The target is the bulb-type lectin domain of comitin from Dictyostelium discoideum: MELLRQGEHLHSTSRSTLESKCRKYKLIMQNDGNLVLYIGSLKSQSDEYCLWSSASCGKGHGPYRLSMQEDGNLVIYDSRNSAIWASGTMGHGVRGHYSMKLRSSGQIVVYDKYKQILYSSKP

The starting binder is an antibody Fv: VH: QITLKESGPTLVKPTQTLTLTCTFSGFSLDDDDIGVSWIRQPPGKALEWLASIYWDDFKIYNPSLKSRLTVTKDTSKNQVVLTMTNMDPVDTATYYCARIEENYFDYWGQGTLVTVSS VL: DIQMTQSPSSLSTSVGDRVTITCRASQDINKFLAWYQQKPGKAPKLLIYDADFRQSGVASRFSGSGSGTDFTFTISSLQPEDVATYFCQQALRSSATFGQGTKLEIK

Folding the sequences together gives this model.
Amino acid sequence: MELLRQGEHLHSTSRSTLESKCRKYKLIMQNDGNLVLYIGSLKSQSDEYCLWSSASCGKGHGPYRLSMQEDGNLVIYDSRNSAIWASGTMGHGVRGHYSMKLRSSGQIVVYDKYKQILYSSKP
Amino acid sequence: QITLKESGPTLVKPTQTLTLTCTFSGFSLDDDDIGVSWIRQPPGKALEWLASIYWDDFKIYNPSLKSRLTVTKDTSKNQVVLTMTNMDPVDTATYYCARIEENYFDYWGQGTLVTVSS
Amino acid sequence: DIQMTQSPSSLSTSVGDRVTITCRASQDINKFLAWYQQKPGKAPKLLIYDADFRQSGVASRFSGSGSGTDFTFTISSLQPEDVATYFCQQALRSSATFGQGTKLEIK
């Protein structure tokens, strides 16, 4: 599953991962509050395989969730519903069907209703 | 194997309505990230995107042509249909259907030349 | 409306030569750019996506680079079968726009 649809979540304690269609890239909502992109197997979750992170490790109090919101923002919340990271895309683009995708290029992207790219991670 | 094929008339008269059908196989329009698009290429000129339709029946049209275009799908037949009204000789082009994924066109039909003349 | 401008319009080189084609976007498109090959009388074929990723099955002599507004497509060693028109496409928006193309010929 490479797609997080509007209203869907990743949870640090359960459905915590997305995988690119090519299976080369893996995104995990970690129990330390960090959202991290790895190359290769999740069994090898070390810093040398980390390509990108939200840099939110140790913020707030676990468990955490990554939410693709109806307002267009992609947000990590802690257990007290405090936002510890966001894509910064609230109200951007055209409302109705926001989504987040882990692309085969290893980029994390937020789309609006018309598939306009509102946010991209850095490689 | 993913394939797309365009079908429809190759000759239309000015003011007539063009209807083209794209029949595809090897994928279905049931994936949130997959669509089918129509793109045309006048002889010796650049490609021009016309319209896209996605699994949820969401449609996007080229703004300069929006009033003349309609795109529809029939998921049971793996078909997408383009209708373009009020054809003019400047609309003479090869018309392609293509699969769109991540805003790129990864598989194309062979194209069909449509000539608009009296 | 995002305009894509290619350079050169045409190019004639020898087998084995390095080929470079450029594409400029009228605004920042990040890395969301594709390169296509179109042989005469044929449909386009996607070669490069997201500026520098090769599509599956594409020969390693084809590569791309760039970000923002300026992008480069390279054939490291031209082969006879590479005679075609090459063009870029912005993919920042689903309302795709294409470069006018570069016609590549063998001397």
């Amino acid at each position: 599953m490479e797609l997080l649809r509007q209203g869907e979540h990743l949870h640090s304690t359960s459905r915590s991962t997305l995988e690119s269609k090519c299976r080369k890239y893996k995104l995990i909502m970690q129990n330390d509050g960090n959202l991290v992109l790895y190359i290769g197997s999740l069994k090898s979750q070390s810093d040398e395989y980390c390509l990108w992170s939200s840099a939110s490790c140790g913020k707030g109090h676990g468990p955490y969730r990554l939410s693709m919101q109806e307002d267009g923002n992609l947000v990590i919340y802690d257990s007290r519903n405090s936002a510890i990271w966001a894509s910064g895309t609230m109200g951007h683009g055209v409302r109705g069907h926001y989504s987040m995708k882990l692309r085969s290029s290893g980029q994390i992207v937020v789309y609006d209703k018309y598939k306009q790219i509102l946010y991209s991670s850095k490689p | 194997q993913i394939t797309l094929k365009e079908s429809g008339p190759t000759l239309v008269k000015p003011t007539q309505t063009l209807t083209l059908t794209c029949t595809f196989s090897g994928f279905s329009l049931d994936d949130d990230d997959i669509g089918v698009s129509w793109i045309r290429q006048p002889p010796g000129k650049a490609l021009e995107w016309l319209a896209s339709i996605y699994w949820d029946d969401f449609k996007i049209y080229n703004p300069s042509l929006k009033s003349r275009l309609t795109v529809t799908k029939d998921t049971s037949k793996n078909q997408v249909v383009l209708t373009m009204t009020n054809m003019d000789p400047v609309d003479t082009a090869t018309y392609y259907c293509a699969r769109i994924e991540e805003n790129y066109f990864d598989y194309w039909g062979q194209g069909t030349l449509v000539t608009v003349s009296s | 409306d995002i305009q894509m401008t290619q350079s050169p319009s045409s190019l004639s080189t020898s087998v084995g030569d390095r080929v470079t084609i450029t594409c400029r976007a009228s605004q920042d498109i990040n890395k969301f750019l594709a390169w296509y090959q179109q042989k005469p009388g044929k449909a386009p074929k996607l070669l490069i996506y997201d500026a520098d990723f090769r599509q599956s099955g594409v020969a390693s002599r084809f590569s791309g680079s760039g970000s923002g507004t300026d992008f480069t497509f390279t054939i490291s060693s031209l082969q006879p079968e590479d005679v075609a028109t090459y063009f870029c496409q912005q993919a920042l928006r689903s309302s795709a726009t294409f470069g006018q193309g570069t016609k590549l010929e063998i001397k």

The site is rich in basic residues, with Arg5, Lys101 and Arg103 on strands and Lys21, Lys113 and Lys115 in loops. Leu3, Val109, Tyr114 and Ile117 add nonpolar surface. Binder residues are marked heavy or light, and unmarked residues belong to the target. Numbering is sequential along each chain. All structures and changes in binding described here are computed by a model, not measured.

The first variant carries light p.Phe32Thr in CDR-L1, where the phenylalanine rests against Arg103, Gln107, Val109, Ile117 and Ser120 of the target. It is predicted to bind far worse than the starting design, which is retained. The model cannot place the variant with confidence, but a small, polar threonine probably leaves bare much of the surface that the ring covers.

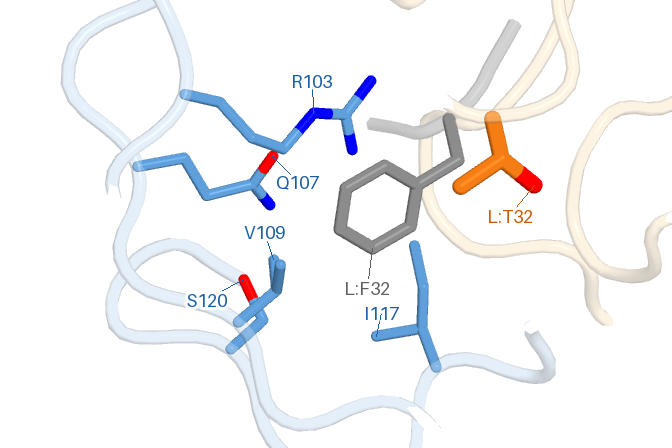
Light p.Phe32Thr, with the old side chain in gray, the new one in orange, and target Arg103, Gln107, Val109, Ile117 and Ser120 in blue. Each close-up shows one of several predicted models, with close polar atoms joined by dashes; the text counts only contacts that most of the models share.

The second variant combines heavy p.Asp56Leu in CDR-H2 with light p.Leu92Lys in CDR-L3. Heavy Asp56 only grazes His97, while light Leu92 forms a backbone-to-backbone hydrogen bond with Ile117. The pair is computed to be favorable, making this the best design so far. Heavy Leu56 packs against His97, light Lys92 brushes Gln116 and Ile117, and light Ser94 gains hydrogen bonds to Gln116. Either the nonpolar contact or the adjusted loop could be responsible, since neither replacement is tested alone.

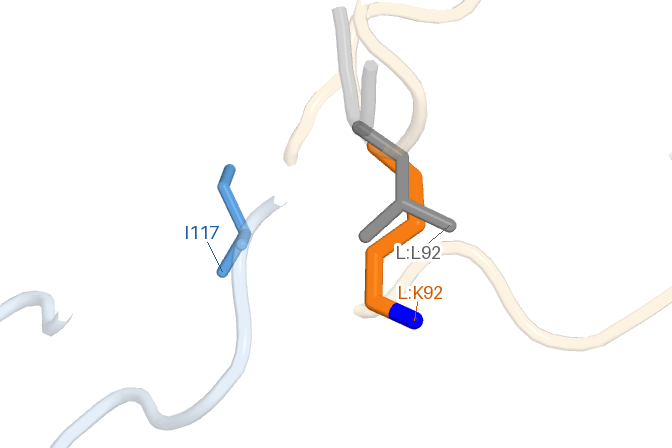
Light p.Leu92Lys beside target Ile117.

With both in place, light p.Lys92Glu reverses the charge of the residue skirting Gln116 and Ile117. By the model, this variant is about as likely to bind, and the lysine stays. Light Glu92 makes a backbone hydrogen bond to Gln116, while light Ser94 loses a bond to that residue. Charge seems to matter little here, perhaps because neither side chain forms a salt bridge with the target.

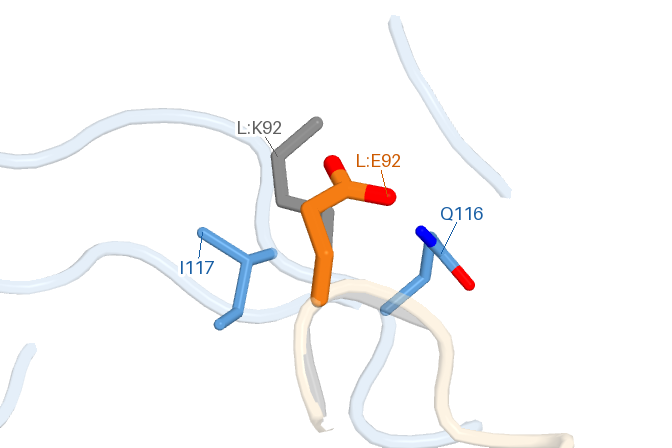
Light p.Lys92Glu with target Gln116 and Ile117.

In CDR-H2, heavy p.Lys59Ile replaces a lysine that scarcely reaches Tyr114. Predicted binding is essentially unchanged, and the replacement is not adopted. The isoleucine makes equally marginal contact, which suggests that this side chain contributes little to the interface.

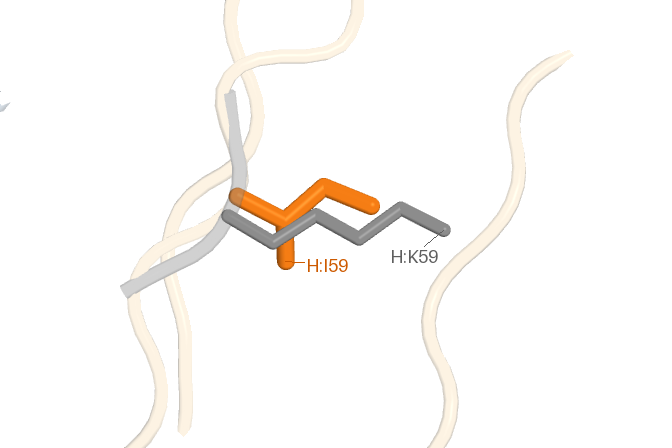
Heavy p.Lys59Ile, with no target residue near enough to be drawn.

Light p.Lys92Thr returns to the lysine at the edge of Gln116 and Ile117, substituting a short, uncharged residue. The replacement is computed to be neutral and is set aside. Light Thr92 restores the backbone hydrogen bond with Ile117, but light Ser94 loses its bond to the Tyr114 backbone. With lysine, glutamate and threonine faring alike, the position appears to accept quite different polar side chains.

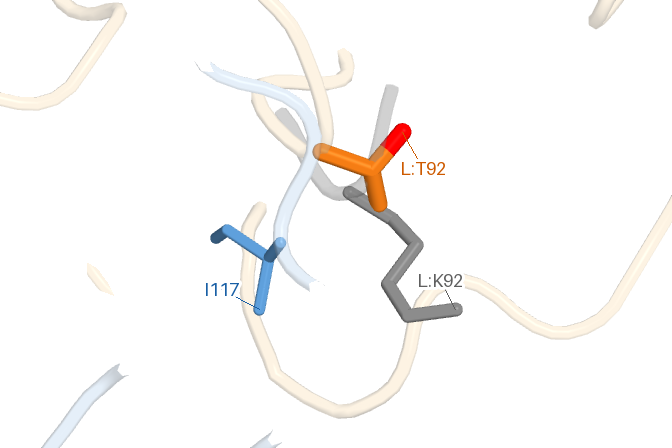
Light p.Lys92Thr next to target Ile117.

Heavy p.Glu102Ala shortens a CDR-H3 glutamate that lies against Lys101 and Arg103 and forms salt bridges with both. The variant is expected to be a far weaker binder than the best design so far and is dropped. No reliable arrangement of the complex emerges. The likely cause is that alanine offers neither the charge nor the reach to engage these basic residues.

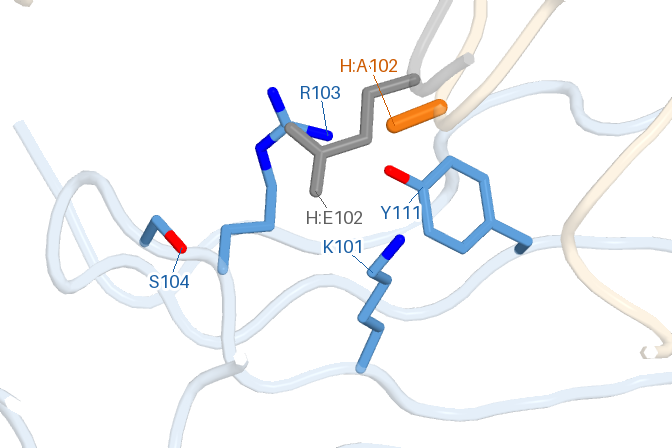
Heavy p.Glu102Ala with target Lys101, Arg103, Ser104 and Tyr111.

Another variant alters the same glutamate and its neighbor, through heavy p.Glu101Arg and heavy p.Glu102Asp. Heavy Glu101 forms salt bridges with Lys21 and Lys101, as heavy Glu102 does with Lys101 and Arg103. The variant is predicted to bind about equally well, so both glutamates remain. Heavy Asp102 preserves the salt bridges and adds a hydrogen bond to Tyr111, whereas heavy Arg101 brings positive charge close to Lys21 and Lys101. A gain at one position may offset a loss at the other, although both effects could simply be small.

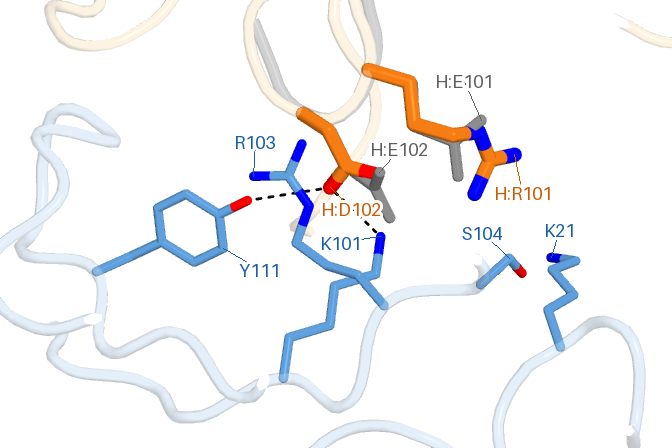
Heavy p.Glu101Arg and p.Glu102Asp among target Lys21, Lys101, Arg103, Ser104 and Tyr111.

In CDR-H1, heavy p.Asp33Tyr replaces an aspartate that forms salt bridges with Lys101 and Lys115 while lying near the similarly charged Glu2. The model finds this variant less likely to bind, and it is not kept. The tyrosine contacts Leu3 and Lys115 and hydrogen-bonds to Ser99. However, the aspartate's salt bridges disappear, as do those from heavy Asp32 to Arg5 and from heavy Glu101 to Lys101. The added packing apparently fails to repay the lost charge pairing.

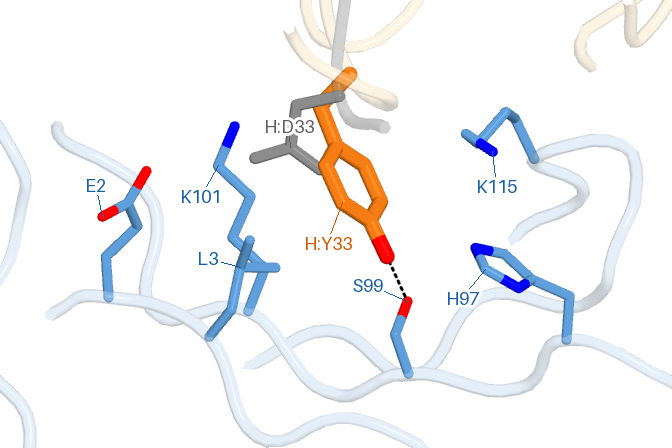
Heavy p.Asp33Tyr with target Glu2, Leu3, His97, Ser99, Lys101 and Lys115.

Heavy p.Tyr54Asp in CDR-H2 is next paired with light p.Lys31Phe in CDR-L1. The original tyrosine leans on Lys115, and the original lysine on Pro123. This combination is computed to be strongly unfavorable and is discarded. There is no dependable model of the complex to show why. Losing the aromatic surface against Lys115 is plausible, even though aspartate could in principle pair with it, but the light-chain replacement may equally be at fault.

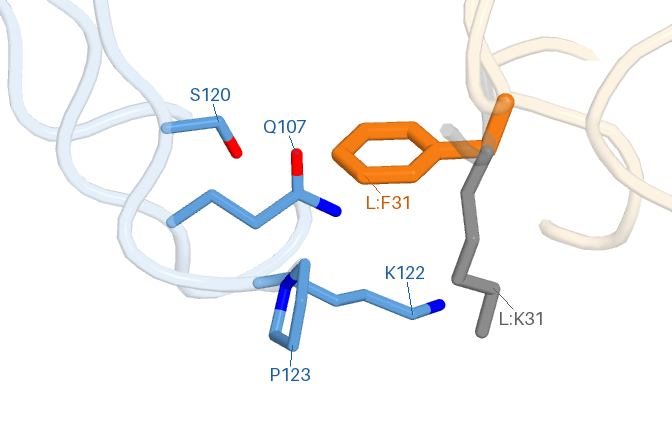
Light p.Lys31Phe with target Gln107, Ser120, Lys122 and Pro123.

Heavy p.Glu102Asp then recurs, this time with light p.Asn30Ser in CDR-L1. The glutamate bridges Lys101 and Arg103, and the asparagine hydrogen-bonds to Ser120 and rests on Pro123. Predicted to bind better, this variant becomes the best design so far. Heavy Asp102 keeps the salt bridges and adds a hydrogen bond to Tyr111 and a backbone hydrogen bond to Arg103, while light Ser30 only skims Lys122 and Pro123. Elsewhere, heavy Asp33 pairs with Lys21 and light Asp50 bonds to Gln107. The shorter acid may seat CDR-H3 more snugly against the strands, though its effect cannot be separated from that of the serine.

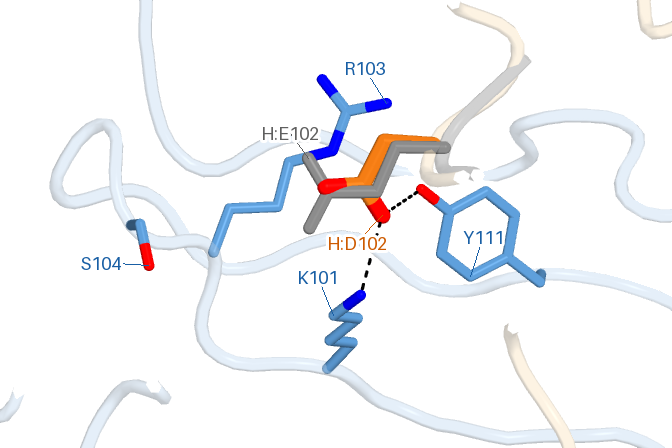
Heavy p.Glu102Asp with target Lys101, Arg103, Ser104 and Tyr111.

On this background, heavy p.Ile60Val trims a CDR-H2 side chain that sits against Tyr114. The variant is expected to be neither a stronger nor a weaker binder, and isoleucine is retained. Valine still reaches Tyr114, so the smaller branched side chain seems sufficient for this contact.

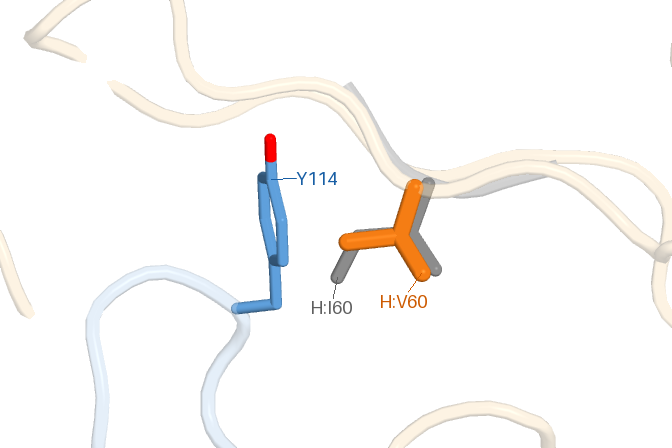
Heavy p.Ile60Val beside target Tyr114.

Heavy p.Ile60Tyr instead enlarges the residue facing Tyr114. It is predicted to bind worse, and isoleucine again stays. The tyrosine packs against Tyr114 and Gln116, hydrogen-bonding to the backbone of the former and to the latter. Meanwhile, heavy Asp32 loses its packing against Arg5, light Phe32 leaves Val109, and heavy Asp102 loses its backbone bond to Arg103. Valine also forfeits that bond at no evident cost, so the likelier explanation is that the bulky ring shifts the wider interface.

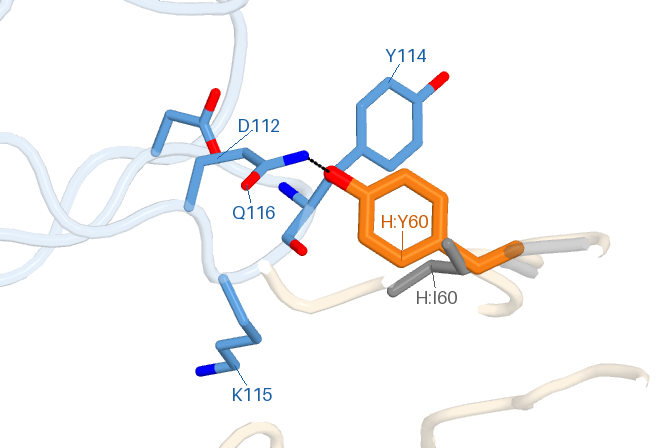
Heavy p.Ile60Tyr with target Asp112, Tyr114, Lys115 and Gln116.

Heavy p.Asp33Tyr is repeated in the best design so far, where the aspartate, still near Glu2, now forms salt bridges with Lys21 and Lys101. The replacement is again computed to be unfavorable and is left out. The ring lies against Leu3 and Lys101, but heavy Asp32 and heavy Leu56 lose their packing against Arg5 and His97, respectively. A similar result in both backgrounds suggests that a compact acid suits these lysines better than a large neutral ring.

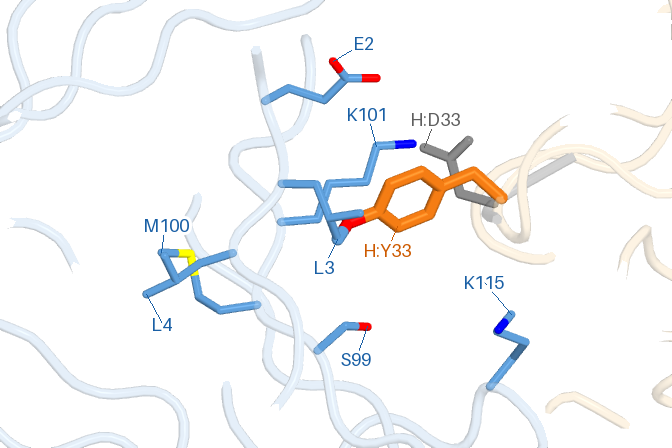
Heavy p.Asp33Tyr with target Glu2, Leu3, Leu4, Ser99, Met100, Lys101 and Lys115.

Heavy p.Phe58Ile exchanges a CDR-H2 ring that contacts His97 and Lys113 for a branched aliphatic side chain. By the model, the variant is slightly more likely to bind, and it is carried forward. Isoleucine keeps those contacts and also meets Tyr114, which may reflect a somewhat closer fit to this loop.

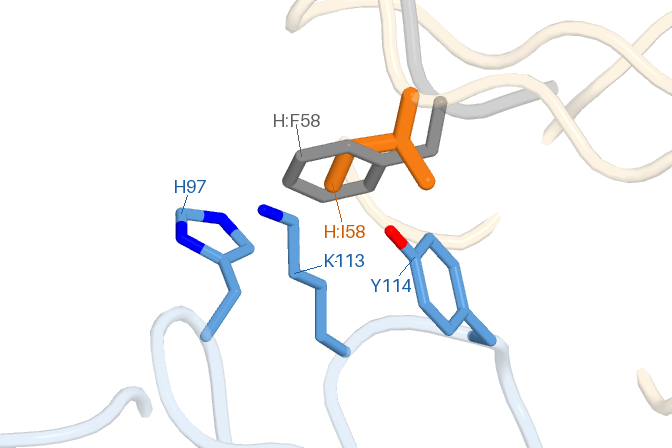
Heavy p.Phe58Ile with target His97, Lys113 and Tyr114.

The best design overall therefore carries heavy p.Asp56Leu, p.Phe58Ile and p.Glu102Asp, together with light p.Asn30Ser and p.Leu92Lys. Its interface is modelled with confidence, and it is predicted to bind far better than the starting design. Its sequence is: VH: QITLKESGPTLVKPTQTLTLTCTFSGFSLDDDDIGVSWIRQPPGKALEWLASIYWLDIKIYNPSLKSRLTVTKDTSKNQVVLTMTNMDPVDTATYYCARIEDNYFDYWGQGTLVTVSS VL: DIQMTQSPSSLSTSVGDRVTITCRASQDISKFLAWYQQKPGKAPKLLIYDADFRQSGVASRFSGSGSGTDFTFTISSLQPEDVATYFCQQAKRSSATFGQGTKLEIK

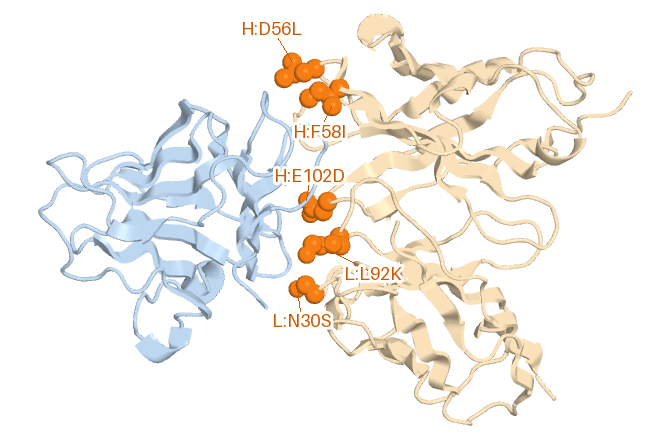
The final complex, with the target in pale blue, the binder in pale orange, and side chains that differ from the start as orange spheres.

Against this target, the predictions favor acidic side chains facing the basic residues. Heavy position 102 calls for an acid, possibly best an aspartate, to engage Lys101 and Arg103, and heavy Asp33 serves Lys21 and Lys101. Heavy Asp32 and light Asp50 extend this pairing to Arg5 and Arg103, although neither is varied, and the need for an acid at heavy position 101 remains uncertain.

Around these charges, the model prefers a broad aromatic side chain at light position 32, over Arg103, Val109 and Ile117, and branched aliphatic residues at heavy positions 58 and 60, against Tyr114. Heavy Tyr54 on Lys115 and heavy Leu56 have support only from paired replacements, while light position 92 and heavy position 59 tolerate change. The predictions argue against removing the acid at heavy position 33 or 102, shrinking light Phe32, placing a bulky ring at heavy position 60, or combining heavy p.Tyr54Asp with light p.Lys31Phe.